# Mutating a nanobody against crocodilian leukemia inhibitory factor

Target, leukemia inhibitory factor from Crocodylia: MEPVNSSCASCQRCPKDPLSKIRAQTRLMERQARDLSNSYVIHQGLHRNHINTLCHEVVPGFPKGTIVTQPEMDMLQQLYRTMVYMNQSFQVIREHQQDLNEPDAVLLQELRHAHLAVRGLLSNIVCAFCVQGASPSPVTIPERPTVTKAFQQKIEGCKVLWNYARFMERLTKSLRENRKQVRRTKMGRRQGKKKKASPGC

Starting nanobody: QVQLAETGGGLVQPGGARTLSCAASESISRILAMGWYRQAPGKPRELVAEIELTGSTDYGDSLKGRFTISRDNAANTVNLQMNNLAPEDTALYYCNADKLVSGKLVDYWGQGTQVTVSS

Computed backbone of the complex, before any changes:
Amino acid sequence: MEPVNSSCASCQRCPKDPLSKIRAQTRLMERQARDLSNSYVIHQGLHRNHINTLCHEVVPGFPKGTIVTQPEMDMLQQLYRTMVYMNQSFQVIREHQQDLNEPDAVLLQELRHAHLAVRGLLSNIVCAFCVQGASPSPVTIPERPTVTKAFQQKIEGCKVLWNYARFMERLTKSLRENRKQVRRTKMGRRQGKKKKASPGC
Amino acid sequence: QVQLAETGGGLVQPGGARTLSCAASESISRILAMGWYRQAPGKPRELVAEIELTGSTDYGDSLKGRFTISRDNAANTVNLQMNNLAPEDTALYYCNADKLVSGKLVDYWGQGTQVTVSS
């Protein structure tokens, strides 16, 4: 997917309030990610014999610790990086799962829907940068080893999806806490507007 | 260290059947997945069949129905029943195992056994 960048005219297809869209999307995607992680484990038979504990290994590509919510553009950049990683990861997982499932398997549909949700969120993140006259900084994702063995493909997939679900959970929690902080600040003083440091357009 | 030994290879006529066995140097009840891969000259290694500790199985494209993988706990082997063999099934067949070692998934390979289907 080509990024929308560098031109104010290219923002014309963006929603009026991309941040509101992003917040709504992340709430829905948090539930979707959790459900997908559980469905994947069950469909691939990994819930038996404690095999699913292998899914709980931390993988590169997700921020450690507290999700940054201020400044807002830093949060969007972190989210952008993570969603670029997930877009690539869904491509790999879907390719692996095509060989491990019947063509009409429900899991393949769930993976496709989650992948589309990530692409939709990426589009709105680019829009949020665009309306500020900026573009997301380029992202370098570490190269992943090729995994060709069936069982290892199943385990790699469940690790990524588990970590993704945990990331989305942490993100939605941080966004709720940030909203509480903003409300307290607005009650105590006038809200000032500052220009962003990132030039664009 | 898991050692894997394949047996049952050899020459077979088209339409024939053959069973490959893979013996492991430790109990297969402690191995998370075992399976068979094959490689014909000049081709990449490809999945034939895999069976997980849970009993779940996966097969290479177009092999389900002709090939059946199973566990034999009494013999401590994983077996591949191959039916209706054709010349395109000629390959070196490798046993593979995935085991959890110190929290990491580690794989082991056998030396391979040749199956040759002569026309």
């Amino acid at each position: 997917m080509e990024p929308v960048n560098s031109s104010c005219a290219s923002c014309q297809r963006c929603p009026k309030d991309p941040l509101s869209k992003i917040r709504a999307q992340t709430r829905l995607m948090e539930r979707q990610a959790r459900d997908l992680s559980n469905s994947y484990v069950i469909h691939q038979g990994l819930h038996r014999n404690h095999i699913n504990t292998l899914c709980h290994e931390v993988v590169p590509g997700f921020p450690k610790g507290t999700i940054v919510t201020q400044p807002e553009m830093d949060m969007l950049q972190q989210l952008y990086r993570t969603m670029v990683y997930m877009n690539q990861s869904f491509q790999v997982i879907r390719e692996h799962q095509q060989d491990l499932n019947e063509p009409d398997a429900v899991l393949l549909q769930e993976l496709r829907h989650a992948h589309l949700a990530v692409r939709g969120l990426l589009s709105n993140i680019v829009c949020a940068f665009c309306v500020q006259g900026a573009s997301p900084s380029p992202v370098t994702i570490p190269e992943r080893p090729t995994v060709t063995k069936a069982f290892q493909q199943k385990i790699e997939g469940c690790k990524v999806l588990w970590n993704y679900a945990r990331f989305m959970e942490r993100l939605t929690k941080s966004l709720r806490e940030n909203r509480k902080q903003v409300r307290r600040t607005k009650m105590g003083r006038r809200q000032g507007k500052k220009k962003k440091a990132s030039p664009g357009c | 260290q898991v050692q894997l030994a394949e047996t049952g290879g050899g020459l077979v006529q088209p339409g024939g059947a053959r069973t490959l066995s893979c013996a492991a140097s430790e109990s297969i009840s402690r191995i998370l997945a075992m399976g068979w891969y094959r490689q014909a000259p000049g081709k990449p290694r490809e999945l034939v069949a895999e069976i997980e500790l849970t009993g779940s199985t996966d097969y290479g494209d177009s092999l389900k129905g002709r090939f059946t993988i199973s566990r034999d706990n009494a013999a401590n082997t994983v077996n591949l029943q191959m039916n209706n063999l054709a010349p395109e099934d000629t390959a070196l067949y490798y046993c593979n195992a995935d085991k959890l070692v110190s929290g990491k998934l580690v794989d082991y390979w056998g030396q391979g056994t040749q199956v040759t289907v002569s026309s």

The site centred on target Lys149, Ala150, Phe151, Gln152, Lys154 and Ile155, mostly helical residues that combined two positive charges with an aromatic ring. All three nanobody CDRs and part of the framework touched it. Numbering runs sequentially along each chain, and all mutations are in the binder.

Every structure and outcome here came from computation, not from experiment.

## D98S and L105I

In CDR3, Asp98 formed a salt bridge with target Lys149, hydrogen-bonded to Gln152 and touched Phe151. Leu105 lay against target Phe151, Gln152 and Ile155.

Predicted affinity decreased, and no reliable pose emerged. Serine cannot form a salt bridge, and isoleucine's earlier branching may have altered the fit.

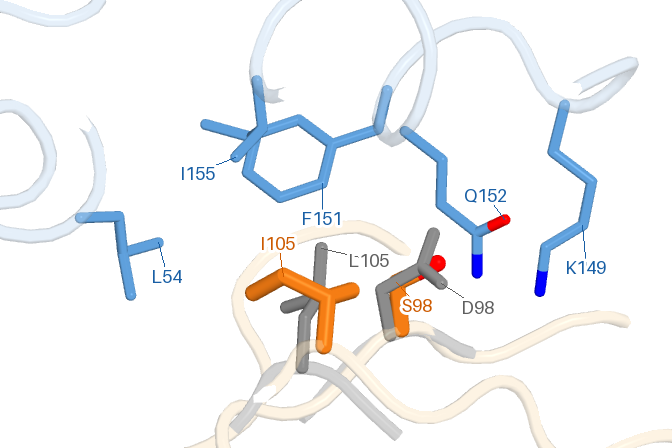
D98S and L105I overlaid on the earlier pose near target Lys149 and Phe151, with old side chains gray, new ones orange and target residues blue. Only one of the repeated predictions is pictured each time, with dashes for its possible hydrogen bonds; the text goes by what most predictions agree on, which may be fewer bonds.

## L32R and A97V

Leu32 in CDR1 rested on target Phe151, while Ala97 in CDR3 only grazed Lys149.

The pair lowered predicted affinity and left the binding mode uncertain. Arginine may have been too polar for leucine's place, though valine's extra bulk could also have mattered.

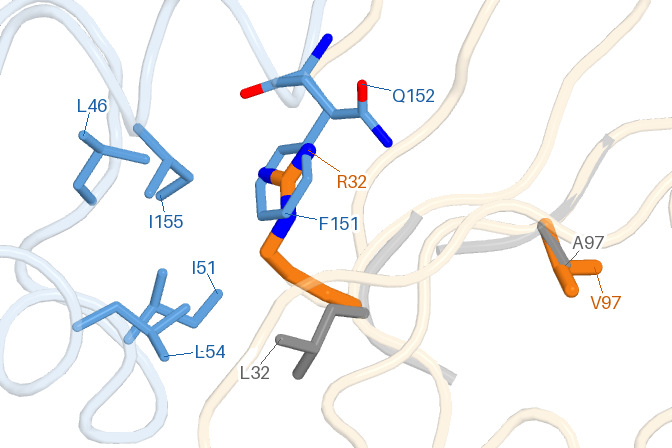
L32R and A97V overlaid on the earlier pose near target Leu54 and Phe151.

## D98Y and L100S

Asp98 paired with target Lys149, and binder Leu100 in CDR3 touched target Leu54.

This mutant's predicted affinity fell, with no dependable pose. It gave up both a negative charge and a hydrophobic side chain, either a plausible cause.

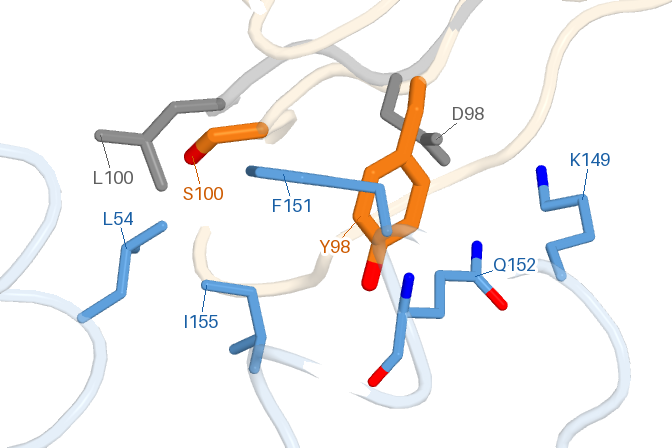
D98Y and L100S overlaid on the earlier pose near target Leu54 and Lys149.

## E52Y and V106H

Glu52 in CDR2 touched target Phe151 and formed a salt bridge with Lys154. Val106 in CDR3 had no consistent target contact.

Predicted affinity increased greatly, and this mutant became the working design. Tyr52 lay against target Leu46, Phe151 and Lys154, while His106 also lacked steady contact. Binder Thr54 and Ser56 gained contacts with target Leu46 and Gly45, respectively, and binder Glu50 stopped packing against Phe151. Broader packing may have outweighed the lost salt bridge, but neither mutation was tested alone.

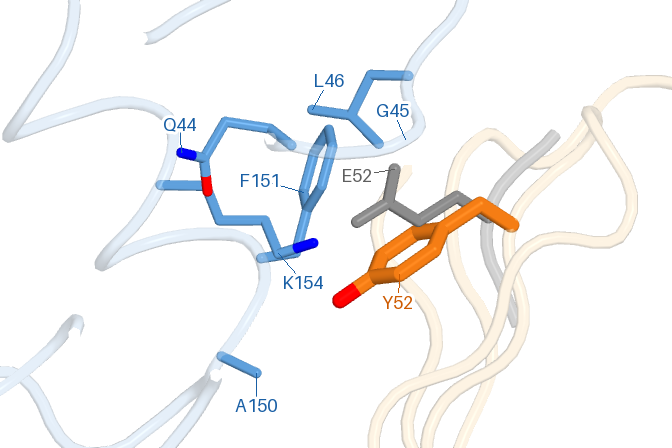
E52Y beside target Leu46, Phe151 and Lys154.

## Y52R and G103N

Tyr52 covered target Leu46, Phe151 and Lys154, and Gly103 in CDR3 brushed Leu54 and Glu57.

Predicted affinity increased, so both mutations joined V106H in the working design. Arg52 hydrogen-bonded to the backbone of target Gln44 and still touched Phe151, despite sitting near the like charge of Lys154. Asn103 reached target Thr53.

Binder Leu32 gained target Leu54, binder Leu100 gained Thr53, and Glu50 regained its Phe151 packing. The new Thr54 and Ser56 contacts faded, as did Asp98's bond to target Gln152. A closer fit around target Thr53 and Leu54 may have helped, though credit could not be divided.

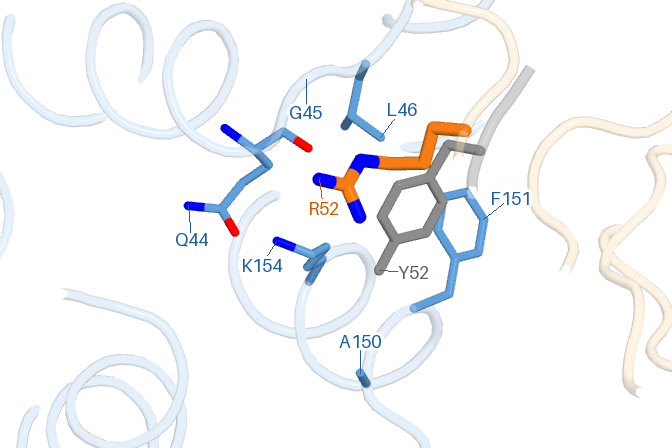
Y52R beside target Gln44, Phe151 and Lys154.

## D98E and L100W

Asp98 still contacted target Lys149 and Phe151. Binder Leu100 now sat against target His50, Thr53 and Leu54.

A large decrease in predicted affinity followed, without a trustworthy pose. Charge was preserved, so glutamate's length or tryptophan's bulk was the likelier problem.

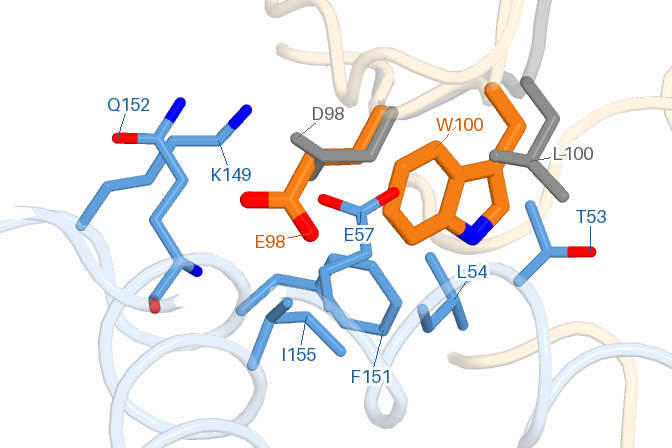
D98E and L100W overlaid on the earlier pose near target Thr53, Leu54 and Lys149.

## D58M and N96W

Asp58 in CDR2 formed a salt bridge with target Lys154 and touched target Leu100. Asn96 in CDR3 hydrogen-bonded to Lys149.

Predicted affinity dropped sharply, and the complex could not be modelled confidently. Two large hydrophobic residues probably served the lysines less well than the small polar ones had.

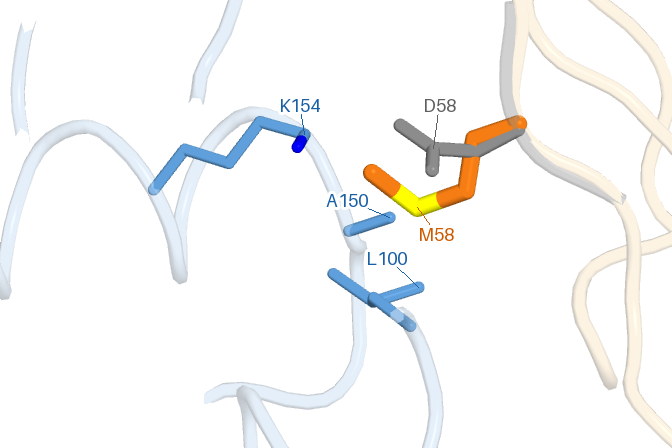
D58M overlaid on the earlier pose near target Leu100 and Lys154.

## E50D and D107N

Glu50 in CDR2 lay against target Phe151 and hydrogen-bonded to its backbone. Asp107 in CDR3 formed a salt bridge with Lys149.

These conservative mutations decreased predicted affinity greatly. Asp50 scarcely reached Phe151 and lost the hydrogen bond, while Asn107 touched Lys149 without the salt bridge. Reach at 50, charge at 107, or both appeared to matter.

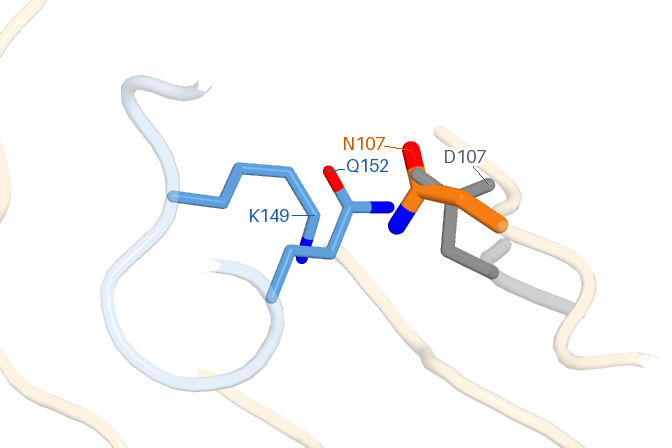
D107N beside target Lys149 and Gln152.

## L32F and R52K

Leu32 touched target His50, Leu54 and Phe151, and Arg52 bonded to the Gln44 backbone.

Predicted affinity was much lower, and the pose was unreliable. Phenylalanine may have crowded its neighbours, or lysine may have kept the repulsion from target Lys154 without reproducing arginine's contacts.

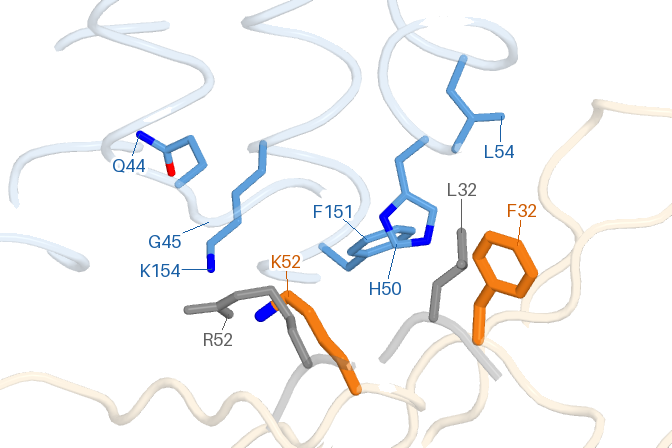
L32F and R52K near target Gln44, Leu54 and Phe151.

## D58A and N103G

Asp58 paired with target Lys154, and Asn103, here returned to its starting glycine, touched Thr53.

Trimming both brought a steep decrease in predicted affinity and no convincing pose. Alanine has no charge and glycine no side chain, so both interactions were presumably lost.

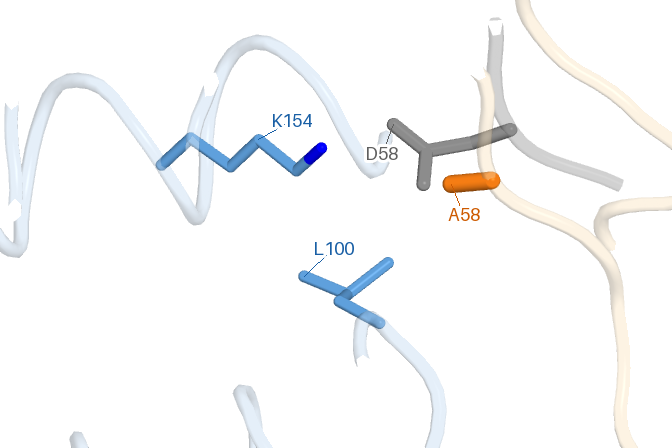
D58A beside target Leu100 and Lys154.

## L100Q and L105V

Binder Leu100 covered target His50, Thr53 and Leu54, while Leu105 met Phe151 and Ile155.

The mutant lost much of its predicted affinity, and its placement was uncertain. Polar glutamine and shorter valine would each offer less hydrophobic surface.

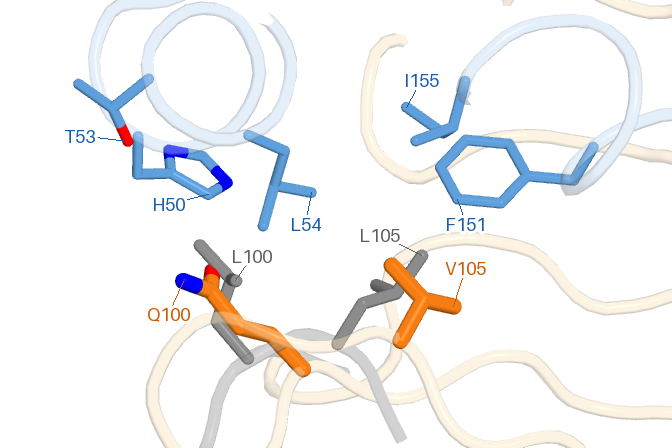
L100Q and L105V near target Leu54, Phe151 and Ile155.

## L100K and D107G

Binder Leu100 sat on the patch around target Leu54, and Asp107 paired with Lys149.

Predicted affinity decreased steeply, with no secure pose. Adding a positive charge and removing a negative one probably suited this lysine-bearing site poorly.

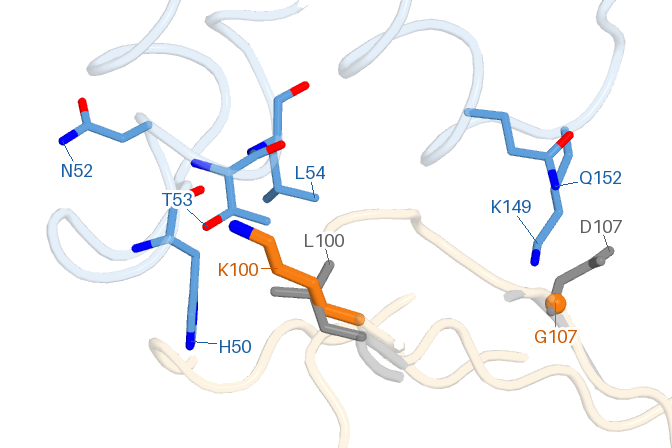
L100K and D107G overlaid on the earlier pose near target Leu54 and Lys149.

## S56M and L105F

Ser56 in CDR2 made only glancing contact with target Gln44 and Gly45. Leu105 rested on Phe151 and Ile155.

Enlarging both cut predicted affinity heavily and left the pose unresolved. Crowding was possible, but no contacts were available to confirm it.

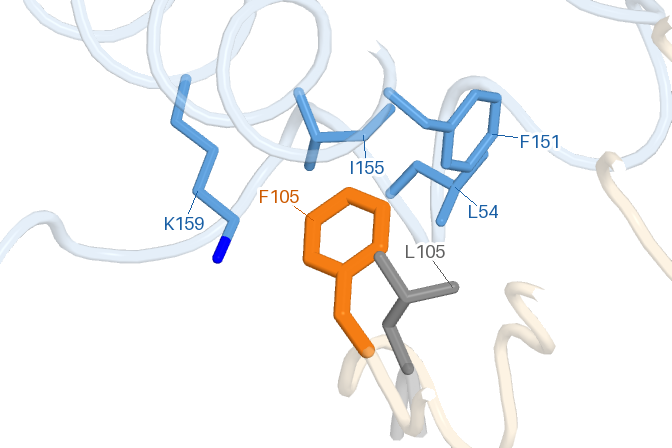
L105F overlaid on the earlier pose near target Phe151 and Ile155.

## D58N and D98V

Asp58 and Asp98 formed salt bridges with target Lys154 and Lys149, respectively.

Predicted affinity again decreased greatly, and no reliable complex emerged. Each lysine lost an acidic partner, which likely contributed.

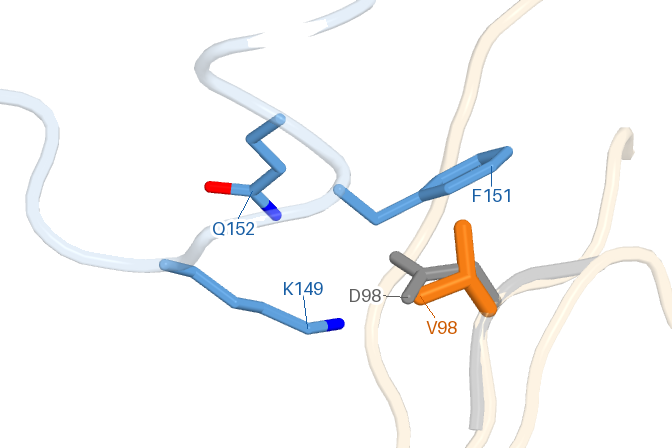
D98V overlaid on the earlier pose near target Lys149 and Phe151.

## E50W and R52Q

Glu50 and Arg52 both touched target Phe151, and they bonded to the backbones of Phe151 and Gln44, respectively.

The result was a large decrease in predicted affinity. Gln52 kept both contacts without the like-charge repulsion, whereas Trp50 touched Phe151 but lost the hydrogen bond. Binder Leu47, Asn96 and Leu100 stopped packing against target Ala150, Lys149 and His50, respectively. This pointed toward tryptophan disturbing the fit, without isolating it.

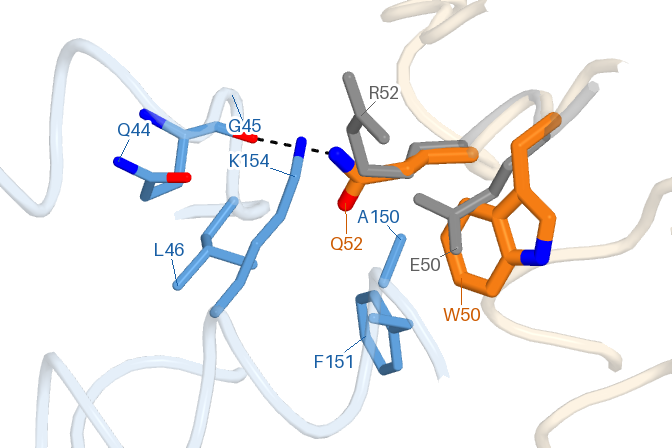
E50W and R52Q near target Gln44, Ala150 and Phe151.

## E50L and D58E

Glu50 bonded to the target's Phe151 backbone, and Asp58 paired with Lys154.

Predicted affinity fell far, with no credible pose. Leucine's side chain cannot hydrogen-bond, and the longer glutamate may have misplaced its charge.

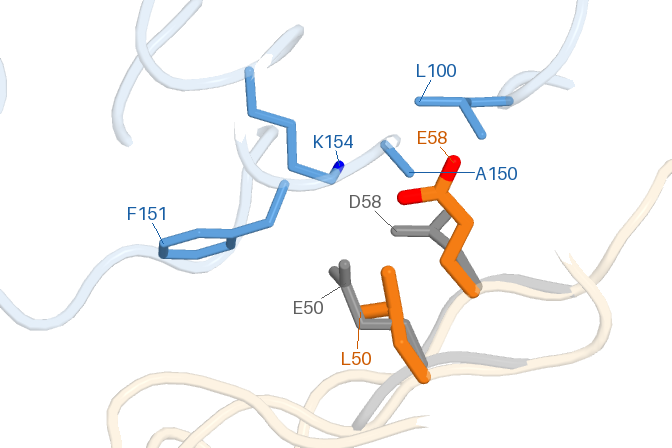
E50L and D58E overlaid on the earlier pose near target Phe151 and Lys154.

## The final design and what the target wants

The best design carried E52R, G103N and V106H. Its predicted affinity was far above the starting nanobody's, and its interface was modelled with moderate confidence.

Final sequence: QVQLAETGGGLVQPGGARTLSCAASESISRILAMGWYRQAPGKPRELVAEIRLTGSTDYGDSLKGRFTISRDNAANTVNLQMNNLAPEDTALYYCNADKLVSNKLHDYWGQGTQVTVSS

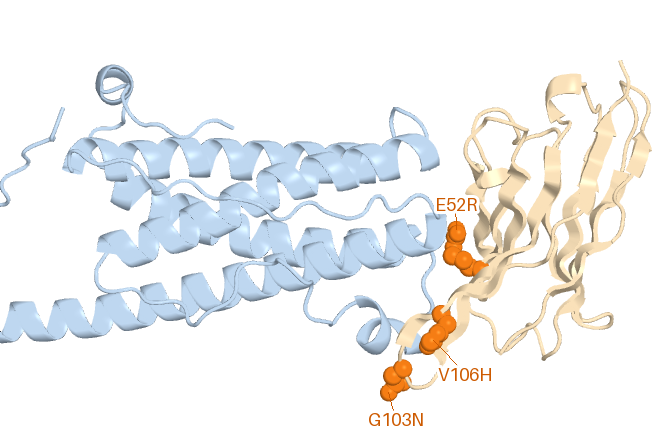
The final complex, with the target pale blue, the binder pale orange and side chains that differ from the start as orange spheres.

Because mutations came in pairs, single-position preferences remain inferences. The predictions favored short acidic side chains facing the target's lysines: binder Asp98 and Asp107 at Lys149, supported by Asn96, and Asp58 at Lys154. In the binder framework, Tyr37, Leu47 and Trp109 lined target Lys149 and Ala150.

They also favored leucines at binder positions 32, 100 and 105, covering target Phe151, Ile155 and the patch around Leu54. Binder position 50 suited glutamate, long and polar enough to bond to the Phe151 backbone. Arg52 reaching target Gln44 and Asn103 touching Thr53 were favored together, while His106 had no evident interface role.

The predictions argued against neutralizing or resizing those acids, replacing the leucines with polar, charged, aromatic or β-branched residues, and placing tryptophan at binder positions 50, 96 or 100.